# A nanobody interface with an immunity protein 35 domain

The target was an immunity protein 35 domain-containing protein from Bacteroidota, possibly a single domain of it.

Target sequence: MITVEQARDIALAELARALPKYDFVLLDDETVTMPYGWIFWYNTRKYLETGDIMASTPGNAPFVVERSDGRIHYLPTGVPFPEALRKVERIIEAR

Starting nanobody, numbered sequentially like the target: EVQLVESGGGLVQAGGSLRLSCVASGITLSNTGLAWYRQPPGNERDWVATIIGKRTFYADSVKGRFTVSRDNAKNTLYLQMNSLEPEDTATYYCWDYLERIWGQGTLVTVSS

The predicted pose of the binder on its target:
């Protein structure tokens, strides 16, 4: 089991590792707690600091960091939100 | 004890508006994922709208007509329904993603 602080560190490392093209930051005020972990949202630093929609990137897939071991699951963005969550939940439940 | 209680349903003419409320107790709505679903007579529950964090999502059938919102001071979720159509007739339920509970439902009937 990991803490939310550990999950946040994992999420920051993921942004640096997998999404280095943009200056992405976590939107900490938007982090959502679920029974199985946390959903992290992100956008560019410029968007966070200024609110300028032209600095925002579209289609940013949020991701879950699992409470059990910190494994990362991206939510698909091309489907309704409940379906995206269900797909991730099915993967977590199978583990 | 965690509870969700819906209210605000009723009979309304097509083109009209209603605002539904879902009052939560035993939980704080801040950063909780919440949704509205509806069950038309003789059909399965269909997703309507979700508010999670600061983000809202809508089914295509209600986009532009329905607005989900919340008032954290009152621990209440709202669904503002405008330009109602007979096809919106259903029992409306709120759903909590964290606690995985349903409310009891509130009936909306839209007459032509």
């Amino acid at each position: 089991m990991i803490t939310v602080e550990q999950a946040r560190d994992i999420a920051l490392a993921e942004l640096a590792r997998a999404l280095p093209k943009y200056d992405f930051v976590l939107l900490d005020d938007e982090t959502v707690t679920m029974p199985y972990g946390w959903i992290f949202w992100y956008n560019t630093r410029k968007y966070l600091e200024t609110g300028d929609i032209m600095a925002s990137t579209p289609g940013n897939a949020p991701f879950v960091v699992e409470r059990s071991d910190g494994r990362i699951h991206y939510l698909p963005t091309g489907v309704p939100f409940p379906e995206a969550l269900r797909k991730v939940e099915r993967i977590i439940e199978a583990r | 004890e965690v509870q969700l209680v819906e209210s605000g349903g009723g009979l309304v003419q097509a083109g009209g508006s209603l605002r539904l409320s879902c009052v939560a107790s035993g939980i704080t709505l801040s950063n909780t994922g919440l949704a509205w679903y509806r069950q038309p007579p003789g059909n399965e529950r269909d997703w309507v709208a979700t508010i999670i964090g600061k983000r809202t999502f809508y089914a295509d059938s209600v986009k532009g007509r329905f607005t989900v919102s919340r008032d954290n001071a009152k621990n209440t979720l709202y669904l503002q329904m405008n330009s109602l159509e007979p096809e919106d007739t259903a029992t409306y339920y709120c759903w909590d993603y964290l606690e995985r509970i349903w409310g009891q439902g509130t009936l909306v009937t839209v007459s032509s």

All structures and outcomes here reflect how a predictive model saw the interface, and none was measured in a laboratory.

## CDR2 and CDR3 at the target's hydrophobic surface

The first candidate carried the CDR2 edits R55Y and F57I. In the starting design, the initial incumbent, R55 formed a salt bridge with target E30 and lay against W41, while F57 contacted target W41 and F81. The candidate ranked far lower, and no reliable binding geometry emerged. It had given up both a charge pair and a ring among aromatic neighbours, and either loss could have been responsible.

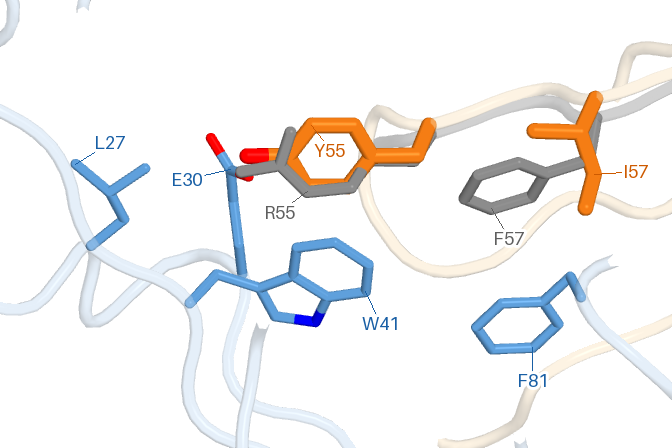
Edits R55Y and F57I, overlaid on the incumbent's pose near target L27, E30, W41 and F81, with old side chains gray, new ones orange and target residues blue. Throughout, dashed lines are the polar contacts of just the one model drawn; only those that persist from model to model count as bonds in the text.

R55M was next combined with Y97M, removing the bridge to target E30 and a CDR3 tyrosine that rested on target M34 and L85. Predicted binding was greatly reduced, and the nanobody could not be placed with confidence. Methionine is hydrophobic but flexible, and may have replaced neither the arginine's charge nor the tyrosine's broad face.

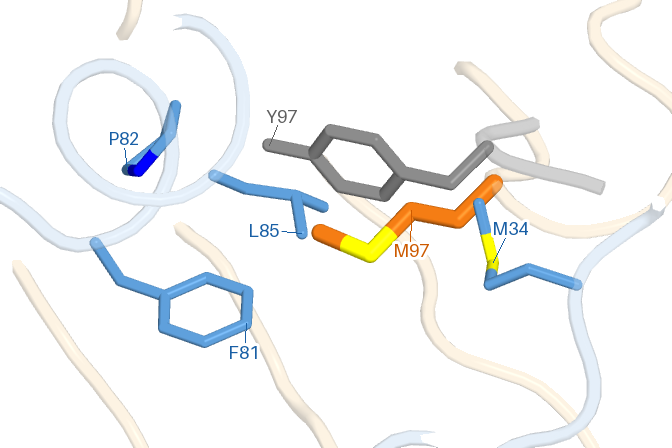
Edit Y97M beside target M34, F81, P82 and L85.

R55K and Y97I altered the same contacts, with target E30 and W41 on one side and M34 and L85 on the other. Predicted affinity fell sharply, leaving the pose uncertain. Keeping a positive charge at 55 was therefore not enough in this pairing. Lysine may have fitted less well than arginine, or the shorter, branched isoleucine may have failed to stand in for the ring.

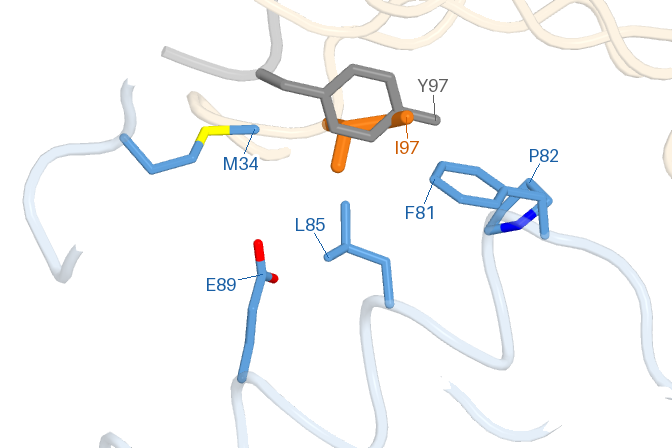
Edit Y97I with target M34, F81, P82, L85 and E89.

Another candidate introduced T50N and G53N into CDR2, where T50 sat against target F81 and G53 grazed target V32. These edits were predicted to destabilize the complex severely, and no dependable pose was found. A polar amide may have suited F81 poorly, and a side chain at 53 may have crowded the loop or restricted its backbone.

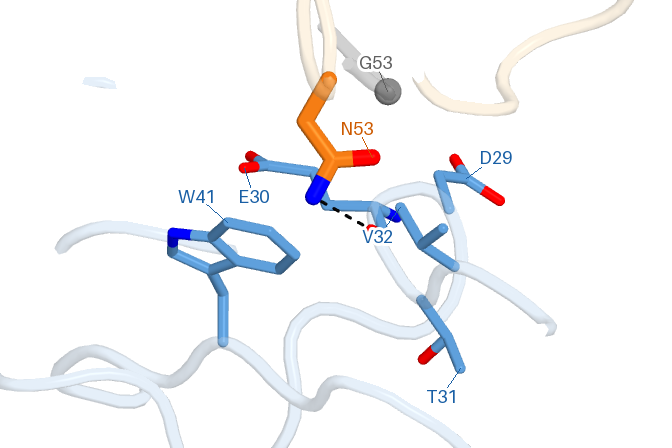
Edit G53N near target D29, E30, T31, V32 and W41.

## The edge strand and its surroundings

N31V changed a CDR1 residue that lightly touched target T31, V32 and T33, the last two in a strand. It came with R55L, at the arginine contacting target E30 and W41. The candidate ranked lower and had no well-defined pose. Both edits replaced polar groups with aliphatic ones, possibly sacrificing polar interactions without adding useful packing.

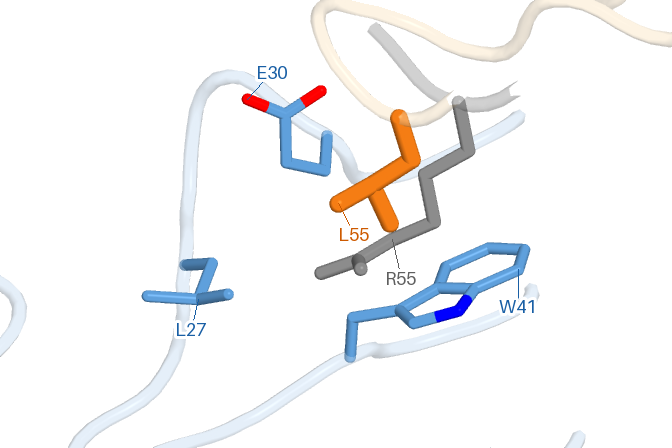
Edit R55L with target L27, E30 and W41.

R55Y returned alongside Y97Q, again replacing the partner of target E30 and the ring on target M34 and L85. Predicted binding dropped steeply, with no trustworthy arrangement of the chains. Glutamine is a poor chemical match for methionine and leucine, although every edit at 97 came with one at 55, so its own cost remained unknown.

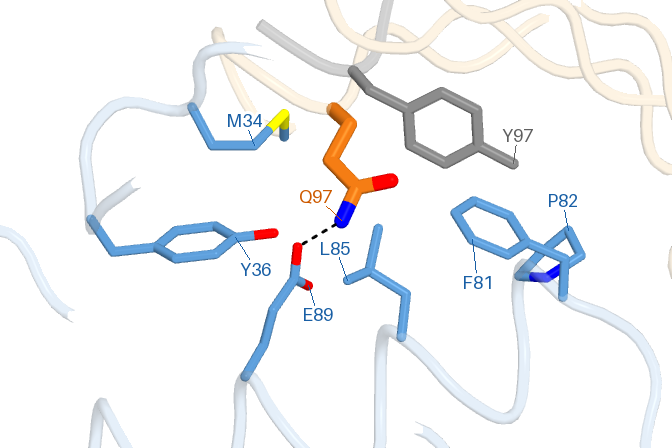
Edit Y97Q among target M34, Y36, F81, P82, L85 and E89.

In the candidate with I52V and G53D, the outgoing CDR2 isoleucine had contacted target V32 and F81, and the glycine had skimmed V32. Predicted affinity fell, and the binding mode was unresolved. The valine was a modest trim, whereas the aspartate replaced a flexible glycine and put negative charge near target D29 and E30. That made G53D a plausible cause, though an unproven one.

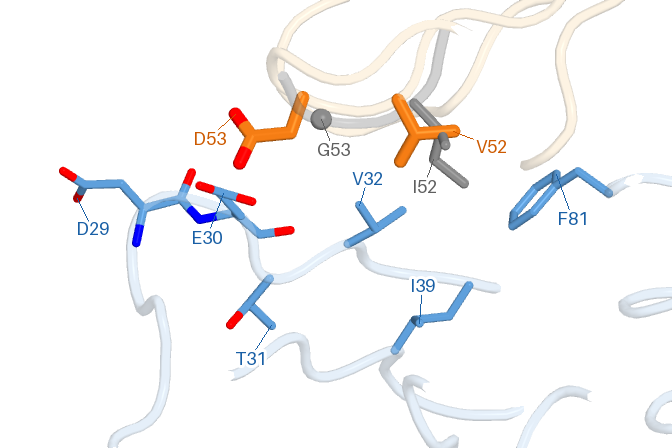
Edits I52V and G53D, overlaid on the incumbent's pose near target D29, E30, T31, V32, I39 and F81.

G33A in CDR1 and E99R in CDR3 changed residues that had no consistent contact with the target. The candidate ranked higher and became the incumbent, carrying both edits forward. Binder A33 now brushed target V32, while R99 still made no lasting contact. Binder R100 lost its salt bridge with target E89 and settled against P35. The added methyl may have filled a little space or steadied CDR1, and the charge reversal may have suited the acidic target, but the effects could not be separated.

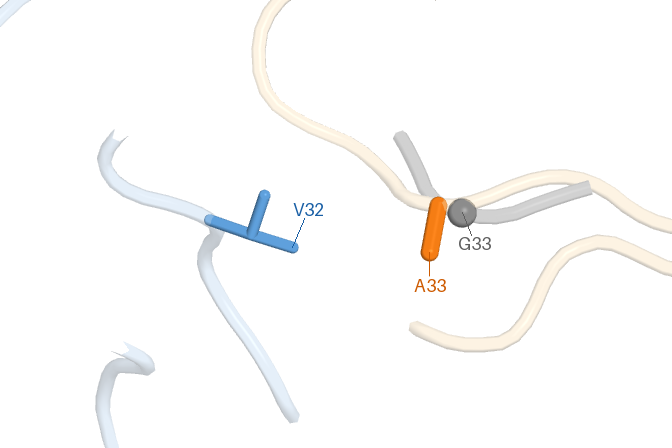
Edit G33A next to target V32.

The CDR1 edits T28S and T32V replaced one threonine that made no persistent contact and another that just reached target V32. Predicted binding was essentially unchanged, and the incumbent stayed. Binder S28 remained out of contact, and the new valine touched target V32 as lightly as before. These peripheral positions apparently tolerated side chains of similar size.

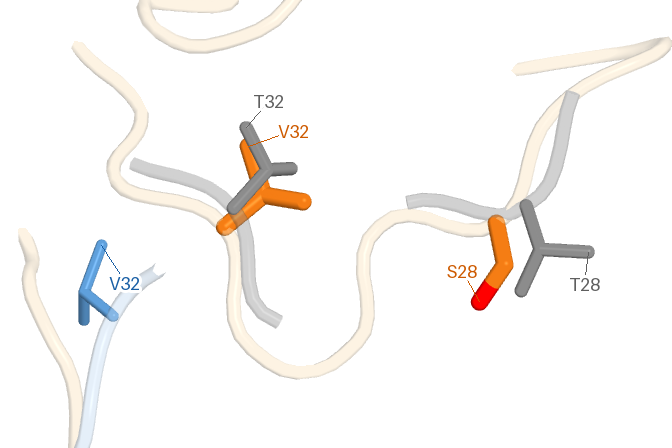
Edits T32V and T28S, shown with target V32.

## The aromatic patch and the CDR3 contacts beside it

I52P was paired with R100Q. Binder I52 had been lying against target V32, W41 and F81, and R100 against target P35. Predicted affinity rose markedly, and both edits passed into the new incumbent. P52 kept W41 and F81 but let go of V32, Q100 had no regular partner, and binder K54 gained a salt bridge with target D29. A compact, rigid proline may have seated CDR2 more favorably, although R100Q could also have contributed.

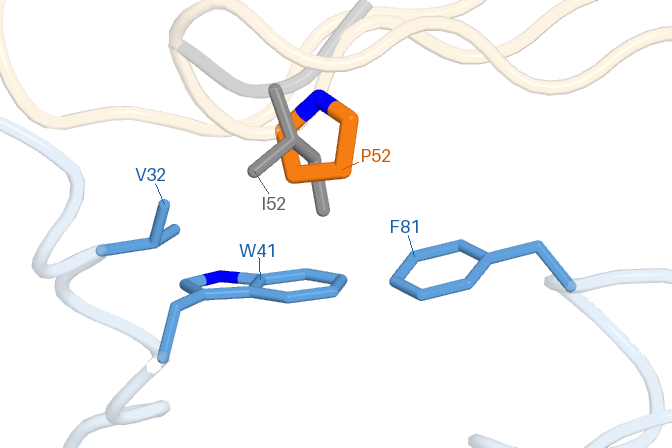
Edit I52P against target V32, W41 and F81.

K54N and F57E then replaced the lysine bridging to target D29 and the phenylalanine on target W41 and F81. The candidate ranked far below the incumbent and yielded no credible pose. Beyond the lost charge pair, a carboxylate among aromatic rings would probably have shed water without finding a compensating partner.

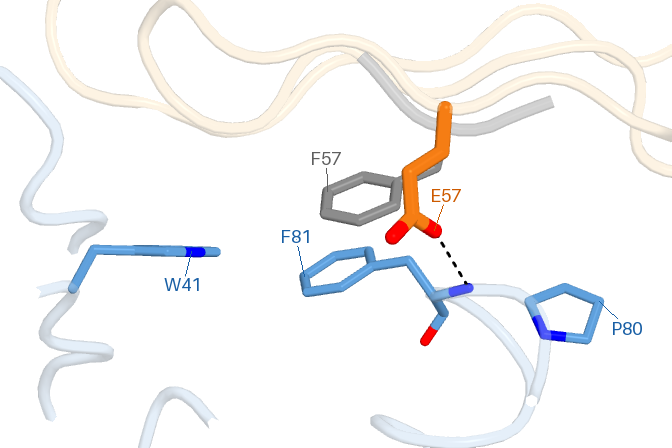
Edit F57E near target W41, P80 and F81.

A33E and L98I acted where binder A33 lightly met target V32 and M34, and CDR3 residue L98 covered target T33, M34 and P35. The pair was predicted to destabilize the complex strongly, and the docking became uncertain. Glutamate would have brought bulk and charge to a nonpolar spot, while isoleucine, branching closer to the backbone, may not have reproduced leucine's fit.

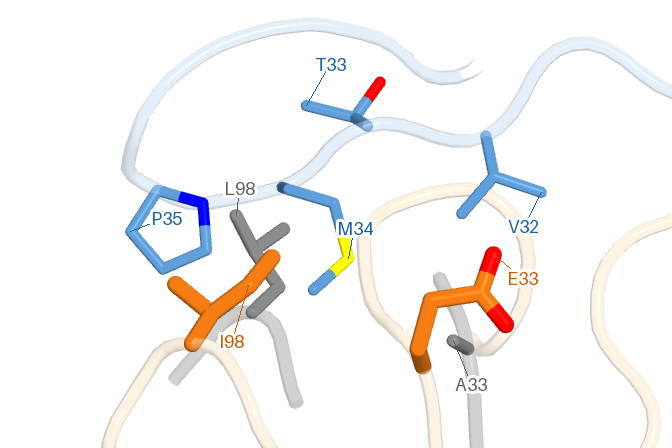
Edits L98I and A33E, overlaid on the incumbent's pose beside target V32, T33, M34 and P35.

A33L and L98V revisited the alanine near target V32 and M34 and the leucine spanning target T33 to P35. Predicted binding was reduced. Binder L33 reached target M34 and F81, but V98 retained only M34. Binder Y97 lost its contact with M34, and a backbone hydrogen bond that the incumbent made between binder N31 and target T33 disappeared. The larger residue at 33 may have displaced its neighbours while the smaller one at 98 covered less surface, so new hydrophobic contacts brought no net gain.

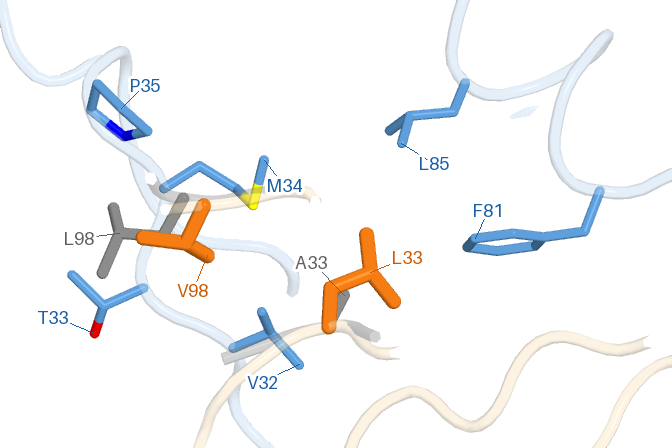
Edits L98V and A33L with target V32, T33, M34, P35, F81 and L85.

## CDR2 around target E30 and W41

P52Y and R55K exchanged the proline on target W41 and F81 and the arginine contacting target E30 and W41. The candidate ranked much lower, with no convincing placement on the target. Tyrosine was probably too large for the space proline had occupied, though lysine at 55 had also featured in an earlier steep decline.

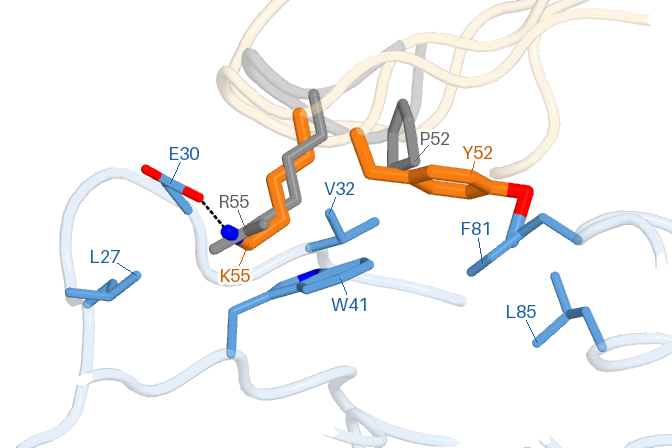
Edits P52Y and R55K among target L27, E30, V32, W41, F81 and L85.

P52A and R55F replaced the same proline beside target W41 and F81 and the same partner of target E30. Predicted binding was improved, and this candidate took over as incumbent with both edits. A52 made only light contact with target V32, W41 and F81, while F55 lay across target L27, E30 and W41. Binder K54 traded its bridge to target D29 for a hydrogen bond to E30 involving the backbone.

The salt bridge at 55 was thus dispensable in this setting, perhaps because a ring supplied hydrophobic packing instead. The similar tyrosine had appeared in much lower-ranked candidates, but those retained I52 and also lost F57 or Y97. The aromatic ring may have needed those contacts intact, or the room left by alanine.

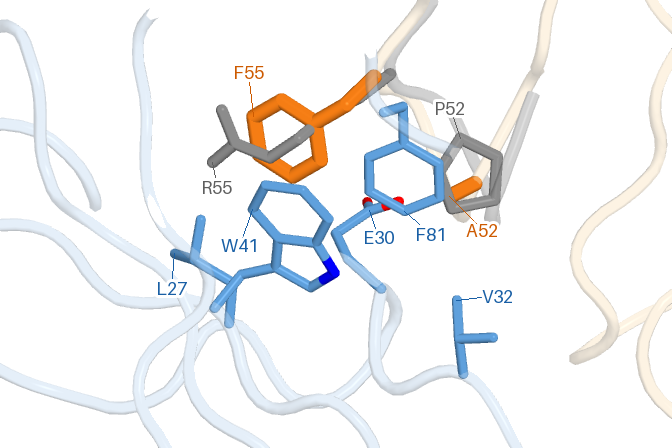
Edits R55F and P52A with target L27, E30, V32, W41 and F81.

Next came A52K and L98H, at the alanine just touching target V32, W41 and F81 and the leucine on target T33, M34 and P35. Predicted affinity fell a long way, and no pose could be trusted. Lysine would have pushed a long, charged chain into a tight hydrophobic site, and histidine offered a polar ring where an aliphatic group had fitted.

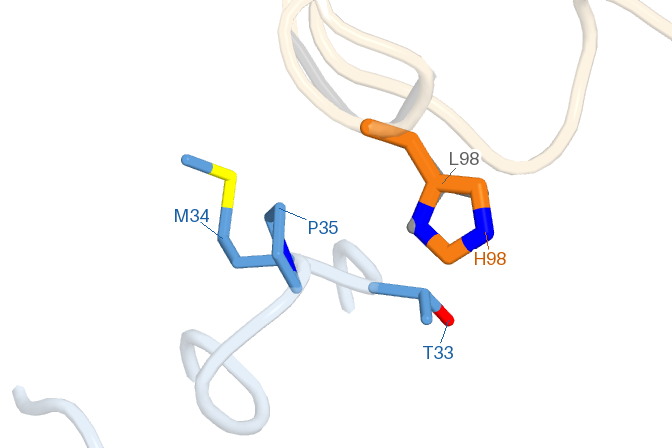
Edit L98H, overlaid on the incumbent's pose beside target T33, M34 and P35.

## The CDR1 and CDR2 flanks

T32Y enlarged a binder residue in slight contact with target V32 and T33, while F57S removed the ring on target W41 and F81. The candidate ranked far lower. Y32 rested on target T33, but S57 only grazed F81, and binder F55 gained contact with F81 while losing target L27 and E30. This suggested that F55 had shifted toward the vacancy, and that F57 had helped position its neighbour as well as covering the aromatic patch.

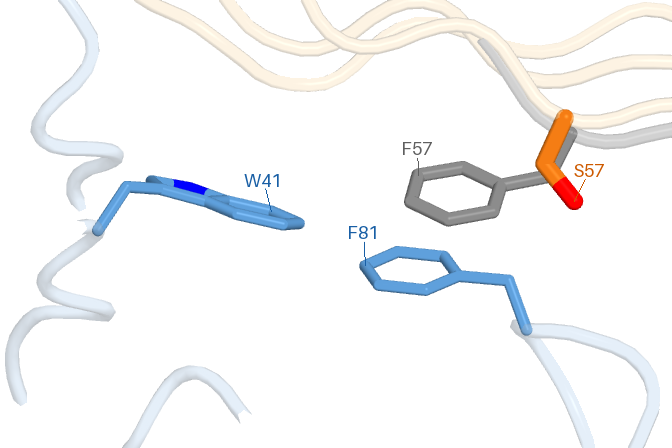
Edit F57S facing target W41 and F81.

A52F and F57V put a ring in place of the alanine near target V32, W41 and F81, and took one from the position that covered W41 and F81. The modelled complex was greatly destabilized and lacked a reliable pose. The rings were apparently not interchangeable: position 52 probably had too little room, while valine at 57 offered too little surface.

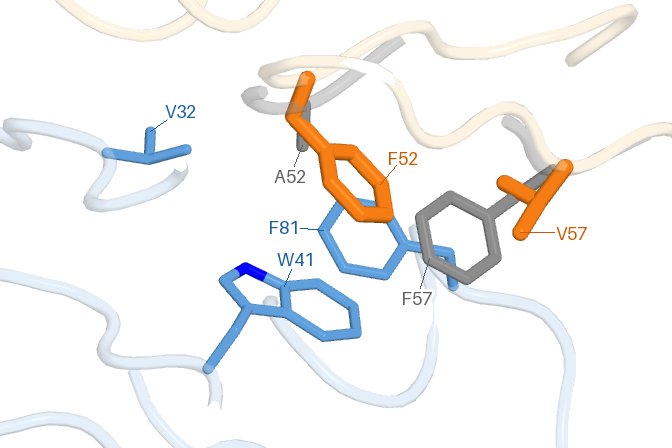
Edits A52F and F57V with target V32, W41 and F81.

N31Y and K54R changed two residues engaged in backbone hydrogen bonding, N31 with target T33 and K54 with target E30, against which it also lay. Predicted binding was reduced, and the incumbent was retained. Both hydrogen bonds survived, as did the packing on E30, but binder F55 lost target L27. The larger side chains may have nudged CDR2, although the contacts explained the decline only in part.

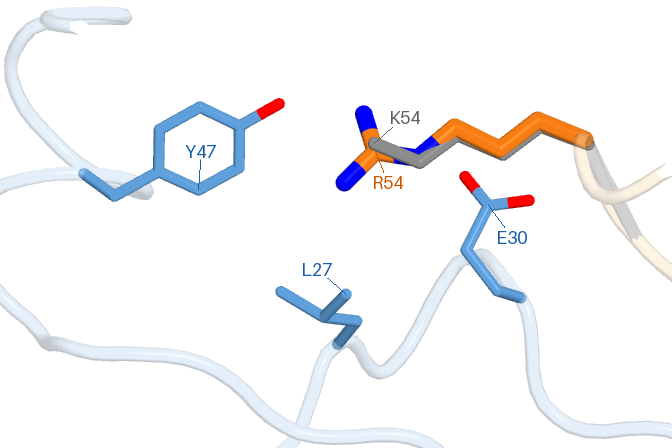
Edit K54R near target L27, E30 and Y47.

## The resulting design

The best design was the incumbent established by P52A and R55F. It differed from the start by G33A, I52A, R55F, E99R and R100Q, ranked far higher, and had a confidently predicted interface.

Final sequence: EVQLVESGGGLVQAGGSLRLSCVASGITLSNTALAWYRQPPGNERDWVATIAGKFTFYADSVKGRFTVSRDNAKNTLYLQMNSLEPEDTATYYCWDYLRQIWGQGTLVTVSS

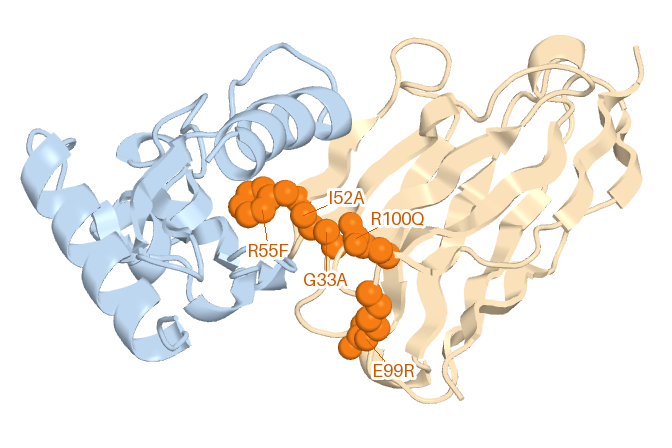
The whole final complex, with the target pale blue, the binder pale orange and side chains that differ from the start as orange spheres.

## What the target wants from a binder

The predictions favored hydrophobic coverage of target W41 and F81. Binder F57 contacted both, T50 met F81, and framework W47 lay across target P80, F81 and P82. Every candidate that replaced F57 ranked far lower. Position 55 was best served by phenylalanine, reaching target L27, E30 and W41, in combination with alanine at 52. The higher-ranked designs had compact alanine or proline at 52, whereas tyrosine, phenylalanine and lysine there accompanied large predicted losses.

On the other side, the predictions favored Y97 against target M34 and L85, and L98 across target T33, M34 and P35. Q100 also touched P35 in the final model. Binder N31 paired its backbone with target T33, K54 engaged target E30, and a small alanine suited binder position 33.

The changes to avoid were bulk or charge at 33 and 52, replacement of G53, and loss of the hydrophobic shapes at 57, 97 and 98. Salt bridges appeared less important, since those to target D29, E30 and E89 were each lost in a step that improved predicted binding. Because all edits came in pairs, these preferences remained inferences about combinations rather than measured effects of single residues.